Biochemist: The target is a bacterial ABM domain-containing protein: MFLVIWKFEINEKLQKEFEELYGQNGKWVKLFKNDNSYIKTELIKDISQPNIYVTIDHWKSKSIYEKFLKESKVQFEIIDQEGEGLTKSEIKIGWFETLENI

The starting binder is a nanobody, numbered sequentially along its chain: QVQLVESGGGLVQAGGSLRLSCAASGRTSRIEAMGWFRQAPGKEREFVAAINWDGGSTYYADSVKGRFTISRDNAKNTVYLQMNSLKPEDTAVYYCAATYGDSDLGDEDYYDYWGQGTQVTVSS

Predicted complex (target, then binder):
């Protein structure tokens, strides 16, 4: 399983808008669901720092995720542009693979 | 939208050096890698070098290994290509490119954004 993990510091007054865009019924998840290799997104909030969020996107493999990026470039960029004003910073934590025999 | 602007090209004598720069602007937060390609007159565009944005891993075409160095300045959203020991066969238009992925960085079809190019001419 392949994971894409992002950390966001949001604009305080735009918390609802951020949660709508990145949440289960938001445009990101709707876009990802068009690909059979998408598994799920977890949107989580830092208990100690209420304006800090993390997304964990689950995909079957890295190569399939990269194919999705190329095939969905236009829609990806549209949604990315919509989200620009909702955050003060966006930091990639990384790209990860789960270990088989945990 | 991402815009890429190359600079630093020019005319140089064989054995000389040039440093190319590529500044990225716009929505750059999702760029995973940047690279350089070149196209000589009458030839296909070929890979030169690439660098991953976060980890700084570098990749080079065999023809430039040991002579060219790619580096980055993430604070300026800029990559550099230091070209040493230049040869007449290095004469080409050099293109900067950027991608959202980090695989197959030697394949030009993998890149999502391209600069306009900067001419490098190496005279004998």
């Amino acid at each position: 399983m392949f994971l894409v993990i992002w950390k966001f510091e949001i604009n305080e007054k735009l918390q609802k808008e951020f949660e709508e865009l990145y949440g289960q019924n938001g445009k990101w998840v709707k876009l990802f669901k068009n690909d059979n290799s998408y598994i799920k997104t977890e949107l989580i909030k830092d208990i100690s720092q209420p304006n800090i969020y993390v997304t964990i996107d689950h995909w079957k493999s890295k190569s399939i995720y990269e194919k999705f990026l190329k095939e969905s470039k236009v829609q990806f960029e549209i949604i990315d542009q919509e989200g620009e004003g909702l955050t003060k910073s966006e930091i990639k934590i990384g790209w990860f693979e789960t270990l088989e025999n945990i | 939208q991402v815009q890429l602007v190359e600079s630093g090209g020019g005319l140089v004598q064989a054995g000389g050096s040039l440093r190319l720069s590529c500044a990225a602007s716009g929505r750059t937060s999702r760029i995973e890698a940047m690279g350089w390609f070149r196209q000589a007159p009458g030839k296909e565009r070929e890979f030169v070098a690439a660098i991953n944005w976060d980890g700084g891993s570098t990749y080079y075409a065999d023809s430039v290994k040991g002579r060219f160095t790619i580096s980055r300045d993430n604070a300026k959203n800029t990559v550099y290509l230091q070209m040493n020991s230049l040869k007449p066969e290095d004469t080409a238009v050099y293109y900067c490119a950027a991608t959202y992925g980090d695989s197959d960085l030697g394949d030009e079809d993998y890149y999502d954004y391209w600069g306009q190019g900067t001419q490098v001419t190496v005279s004998s």

Where does it sit?

Structural biologist: Across a site made of helices and strands. In the nanobody's CDR1, R27 and R30 reach the target's acidic D80, with R30 lying among the target's aromatic W6, W28 and F76. Binder residues E32 and D54 pair with the target's strand residue K92, while CDR3 runs along the target's helical residues from K62 to E77. Every structure and every effect on binding here is computed rather than measured. Each round modifies the reference, meaning the best design so far.

Biochemist: Is binding to the target preserved in the Y100F variant?

Structural biologist: No, it's predicted to be reduced. In CDR3, Y100 rests against the target's F76 and E77 and hydrogen-bonds to E77. Phenylalanine keeps the ring but lacks the hydroxyl, and the complex can no longer be modelled with confidence. That suggests the polar tip matters beside this glutamate. Y100 stays.

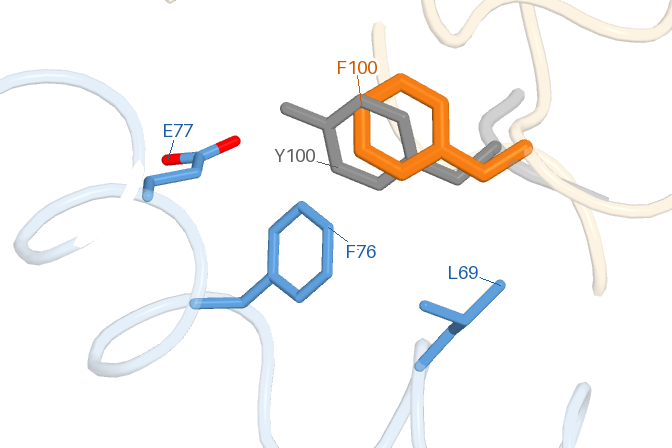
Y100F near the target's L69, F76 and E77, with the old side chain gray, the new one orange and target residues blue. In every panel, a dashed line is a polar contact in that particular model; the discussion ignores those that don't recur across predictions.

Biochemist: Is R27K + S103H harmful or helpful?

Structural biologist: Harmful, the prediction says. R27 in CDR1 forms salt bridges with the target's D80 and E90 and hydrogen-bonds to the D80 backbone, while S103 in CDR3 hydrogen-bonds to the target's E66. The variant has no reliable placement. Lysine may not span the acids as arginine's broad tip does, or histidine may be too bulky, but the two effects can't be separated. Neither is kept.

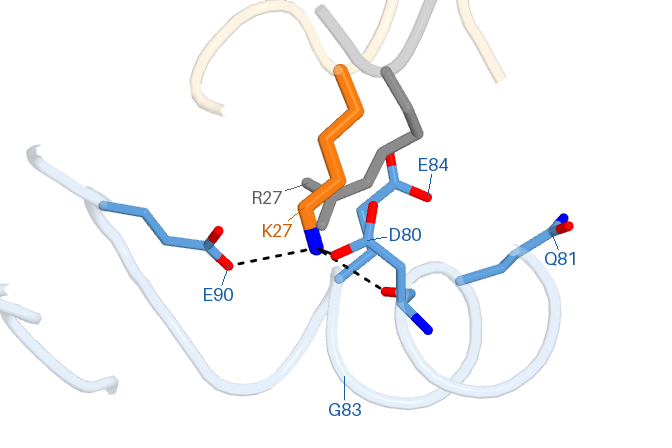
R27K beside the target's D80, Q81, G83, E84 and E90.

Biochemist: Is E32Q + D54Q likely to be harmful to binding?

Structural biologist: No, it's predicted to be beneficial. E32 in CDR1 and D54 in CDR2 both form salt bridges with the target's K92. Afterwards, Q32 hydrogen-bonds to K92 and still lies against the target's W95, and Q54 hydrogen-bonds to the K92 backbone. Neutral amides may be cheaper to pull out of water, and they can donate hydrogen bonds as well as accept them. The credit belongs to the pair, which enters the reference.

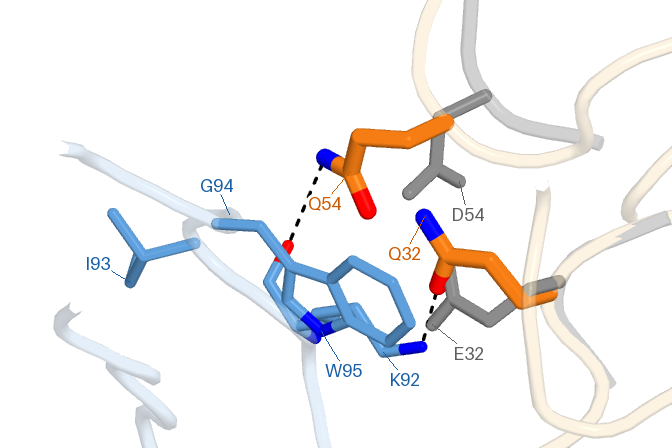
E32Q + D54Q beside the target's K92, I93, G94 and W95.

Biochemist: Does G106A strengthen or weaken the complex?

Structural biologist: It does neither in the prediction. This CDR3 position has no lasting contact with the target as glycine or as alanine. The binder's Y100 loses its contact with the target's F76, at no evident cost. The loop seems to tolerate the methyl group, but the reference keeps glycine.

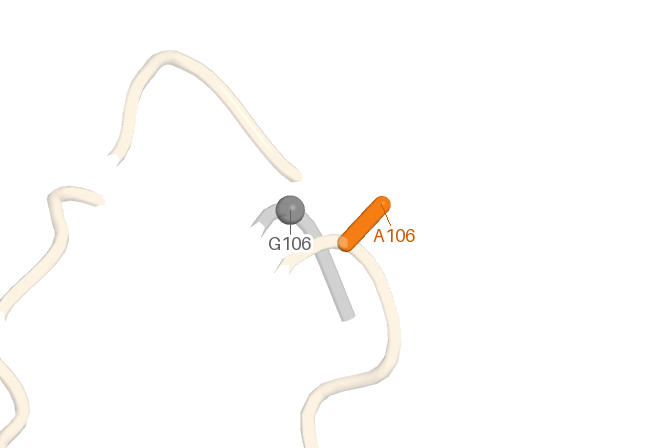
G106A, with no target residue close enough to be drawn.

Biochemist: I'm tempted to drop G55S from the panel. Would that mean missing a better binder?

Structural biologist: No, it's expected to bind about the same. Although it follows Q54 in CDR2, neither residue at position 55 engages the target consistently, so the new hydroxyl has no partner there. The reference is unchanged.

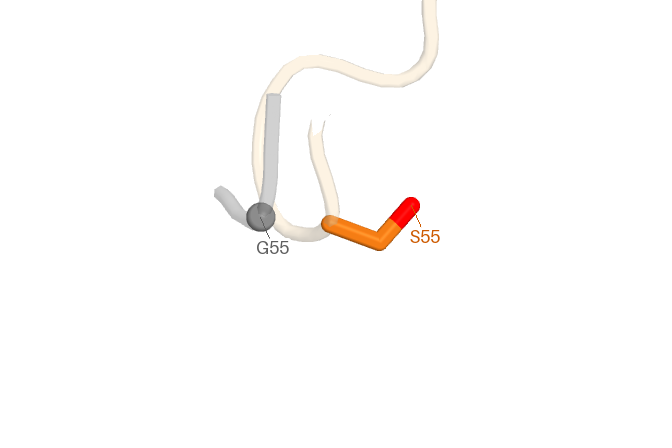
G55S, with no target residue near enough to show.

Biochemist: Does D112E make this a better or a worse binder?

Structural biologist: A worse one, as modelled. D112 in CDR3 sits against the target's K73 and makes a backbone hydrogen bond with it. Glutamate has the same charge and one more methylene, yet leaves the docking uncertain. I infer that the shorter side chain suits the local geometry, so D112 remains.

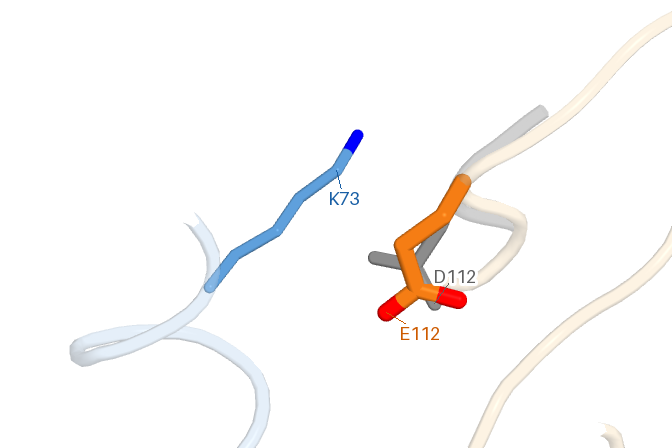
D112E next to the target's K73.

Biochemist: Is binding preserved with R30K?

Structural biologist: Yes, essentially preserved in the prediction. R30 touches the target's W6, W28 and F76, hydrogen-bonds to Y22 and forms a salt bridge with D80. Lysine keeps W6, F76 and D80, gives up W28 and Y22, and adds a salt bridge to E90. Elsewhere, the binder's Q1 gains a hydrogen bond to the target's Q81, Q54 shifts its packing from K92 to G94, and Y100 leaves F76. The changes apparently balance, and arginine stays.

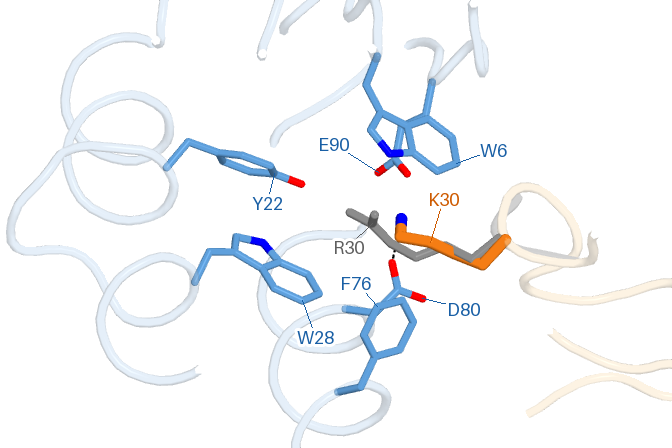
R30K among the target's W6, Y22, W28, F76, D80 and E90.

Biochemist: And is R30I harmful or helpful?

Structural biologist: Harmful, going by the model, which no longer settles on a trustworthy binding mode. A hydrophobic residue might seem suited to those aromatic rings, but isoleucine is short and branches next to the backbone. It may not reach between them as arginine does, and it offers the target's D80 nothing polar. It isn't adopted.

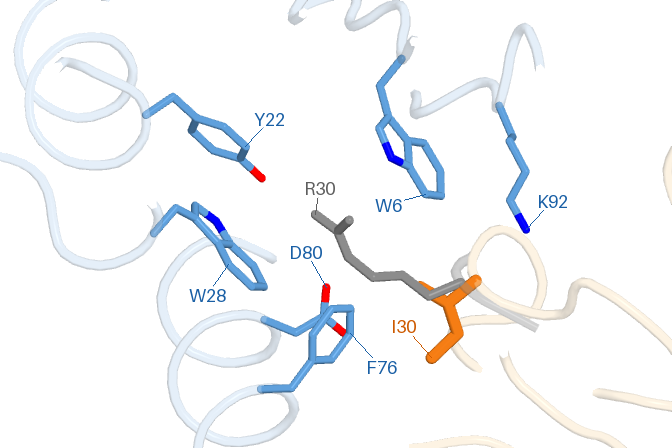
R30I among the target's W6, Y22, W28, F76, D80 and K92.

Biochemist: Is R30Q likely to be harmful?

Structural biologist: No, it's predicted to be neutral. Glutamine still lies against the target's W6 and F76, though the links to W28, Y22 and D80 go, as does the contact of the binder's Y100 with F76. So the positive charge looks dispensable. Arginine, lysine and glutamine share a flexible, unbranched stem with a polar end, which may be what this pocket needs. The reference retains R30.

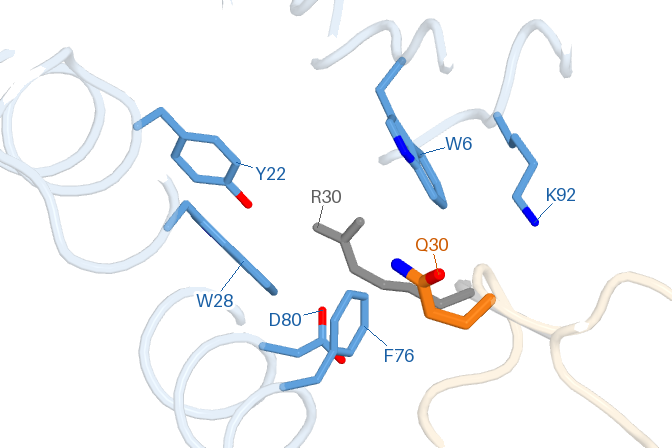
R30Q among the target's W6, Y22, W28, F76, D80 and K92.

Biochemist: Does W53I strengthen or weaken the complex?

Structural biologist: It's predicted to strengthen it. Neither tryptophan nor isoleucine at this CDR2 position holds a contact with the target. However, the neighboring Q54 gains a hydrogen bond to the backbone of the target's I93, and S103 gains one to the target's K62, while Y100 loses touch with F76. Removing the bulky ring may let the loops settle differently. W53I joins the reference.

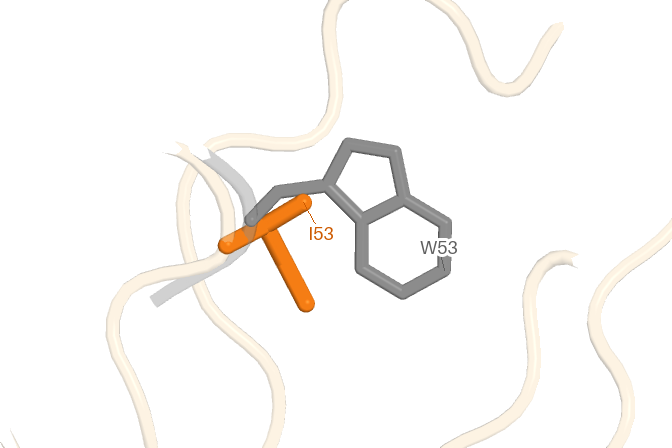
W53I, with no target residue within drawing range.

Biochemist: Would dropping D109I from the panel mean missing a better binder?

Structural biologist: No, its computed binding is about the same. Neither the acid nor the hydrophobic replacement at this CDR3 position makes a persistent target contact. The binder's Q1 picks up a hydrogen bond to the backbone of the target's E77, without apparent benefit. D109 stays.

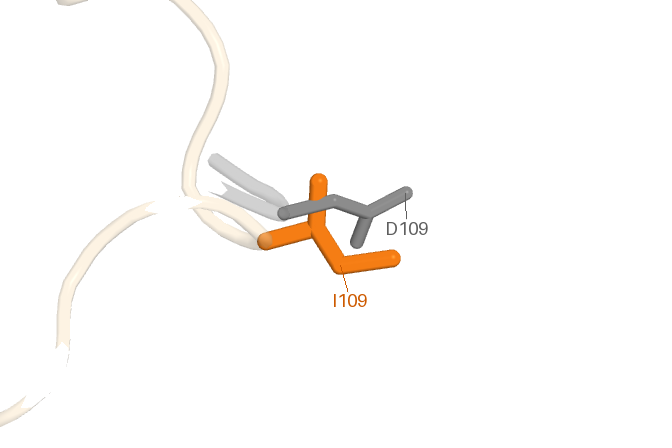
D109I, with no target residue close enough to appear.

Biochemist: Does T99S give a better or a worse binder?

Structural biologist: A far better one, by prediction. T99 in CDR3 only grazes the target's K70, and serine makes no stable contact, so its own interactions don't explain the gain. Elsewhere, Y100 returns to the target's F76, Y113 comes against K73, and R30 gains a backbone hydrogen bond with K92. Losing threonine's methyl group plausibly lets CDR3 seat better. This becomes the reference.

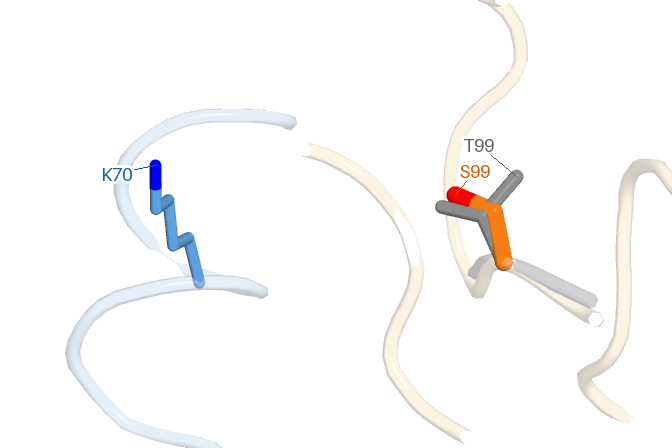
T99S near the target's K70.

Biochemist: Is binding preserved in the D109Y variant?

Structural biologist: Yes, the prediction is essentially unchanged. D109 now brushes the target's K70, and tyrosine finds no regular partner. Together with the isoleucine result, that suggests this position contributes little. Aspartate is retained.

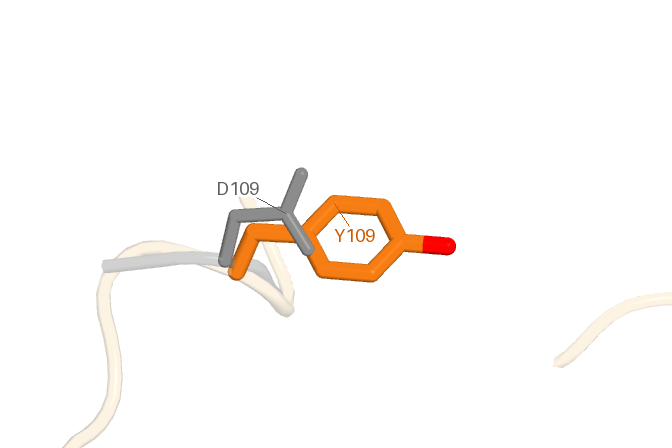
D109Y, with no target residue near enough to be drawn.

Biochemist: Is G101K harmful or helpful?

Structural biologist: Harmful, as computed. G101 in CDR3 makes only glancing contact with the target's E66 and W95. Lysine presses against E66, L69 and K70, but the binder's R30 loses its backbone hydrogen bond with K92. The added bulk may shift the whole nanobody, and the positive charge may sit poorly near K70. Glycine stays.

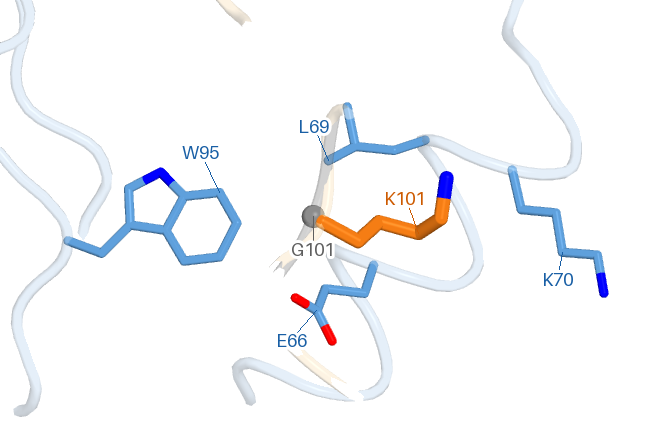
G101K beside the target's E66, L69, K70 and W95.

Biochemist: Is R27S + Y113K likely to be harmful?

Structural biologist: Yes, it's predicted to be very harmful. Serine at 27 scarcely reaches the target's D80, and arginine's salt bridges to D80 and E90 disappear. In CDR3, K113 forms a salt bridge with the target's E77, replacing tyrosine's hydrogen bond there and its packing against K73. The binder's S29 moves against E90, but R30 and Q54 lose their hydrogen bonds with K92 and I93 respectively, and Y100 loses contact with K73. The interface seems to loosen widely, though neither substitution can be blamed alone. Both are left out.

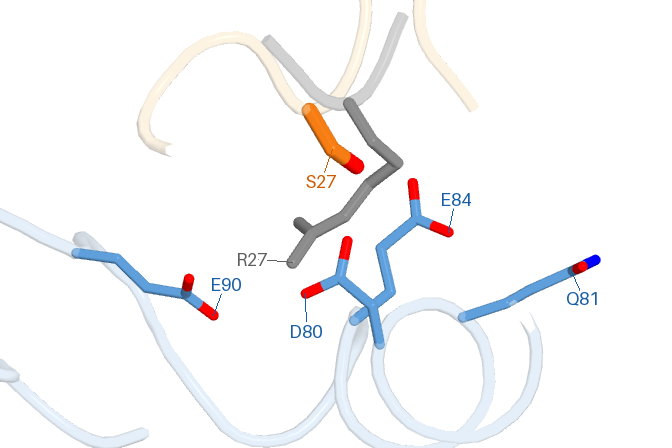
R27S near the target's D80, Q81, E84 and E90.

Biochemist: Does D102P strengthen or weaken the complex?

Structural biologist: It weakens it greatly in the prediction. D102 in CDR3 sits near the like-charged E66 of the target, but it makes a backbone hydrogen bond with that residue and a salt bridge with K62. With proline, no dependable arrangement emerges. Proline removes both the charge and the backbone NH and restricts the loop, any of which could outweigh relief from the repulsion. D102 is kept.

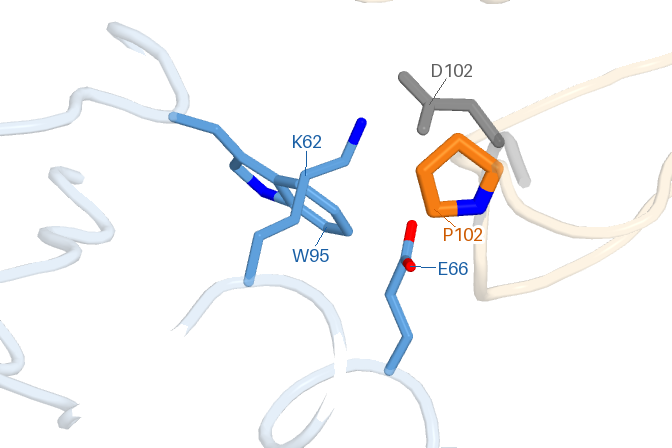
D102P beside the target's K62, E66 and W95.

Biochemist: Which design comes out best overall?

Structural biologist: The one carrying E32Q + W53I + D54Q + T99S. It has a confidently modelled interface and is predicted to bind far better than the start.

Its sequence is: QVQLVESGGGLVQAGGSLRLSCAASGRTSRIQAMGWFRQAPGKEREFVAAINIQGGSTYYADSVKGRFTISRDNAKNTVYLQMNSLKPEDTAVYYCAASYGDSDLGDEDYYDYWGQGTQVTVSS

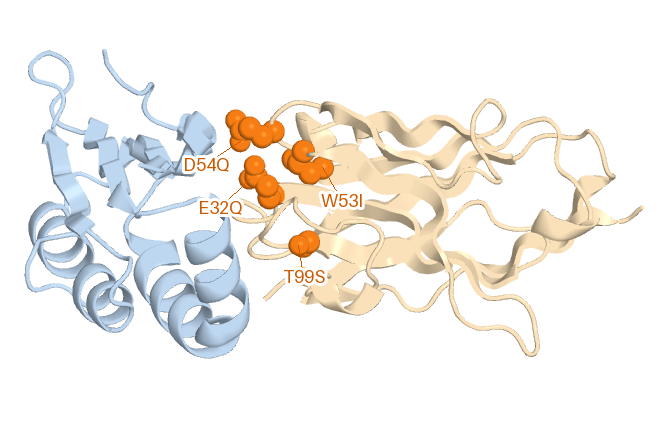
The whole final complex, with the target pale blue, the binder pale orange and side chains that differ from the start as orange spheres.

Biochemist: So what does this target want from a binder?

Structural biologist: In CDR1, the predictions favor a long, flexible, polar-tipped residue at 30 against the target's W6 and F76. R27, bridging D80 and E90, looks worth keeping, though it is only ever changed alongside another residue. Along the target's K92 strand, they favor glutamines at 32 and 54, taken as a pair, over the acids.

In CDR3, they favor tyrosine at 100 for the target's F76 and E77, aspartate at 102 for K62, and the short aspartate at 112 against K73. S103 and Y113 supply hydrogen bonds to E66 and E77, though neither is changed alone. Just outside the contacts, the smaller I53 and S99 are preferred, while the substitutions at 55, 106 and 109 make little difference.

The things to avoid are isoleucine at 30, losing the hydroxyl at 100, lysine in place of glycine at 101, proline at 102 and a longer acid at 112. A new contact or salt bridge is no guarantee of better predicted binding if the rest of the interface gives way.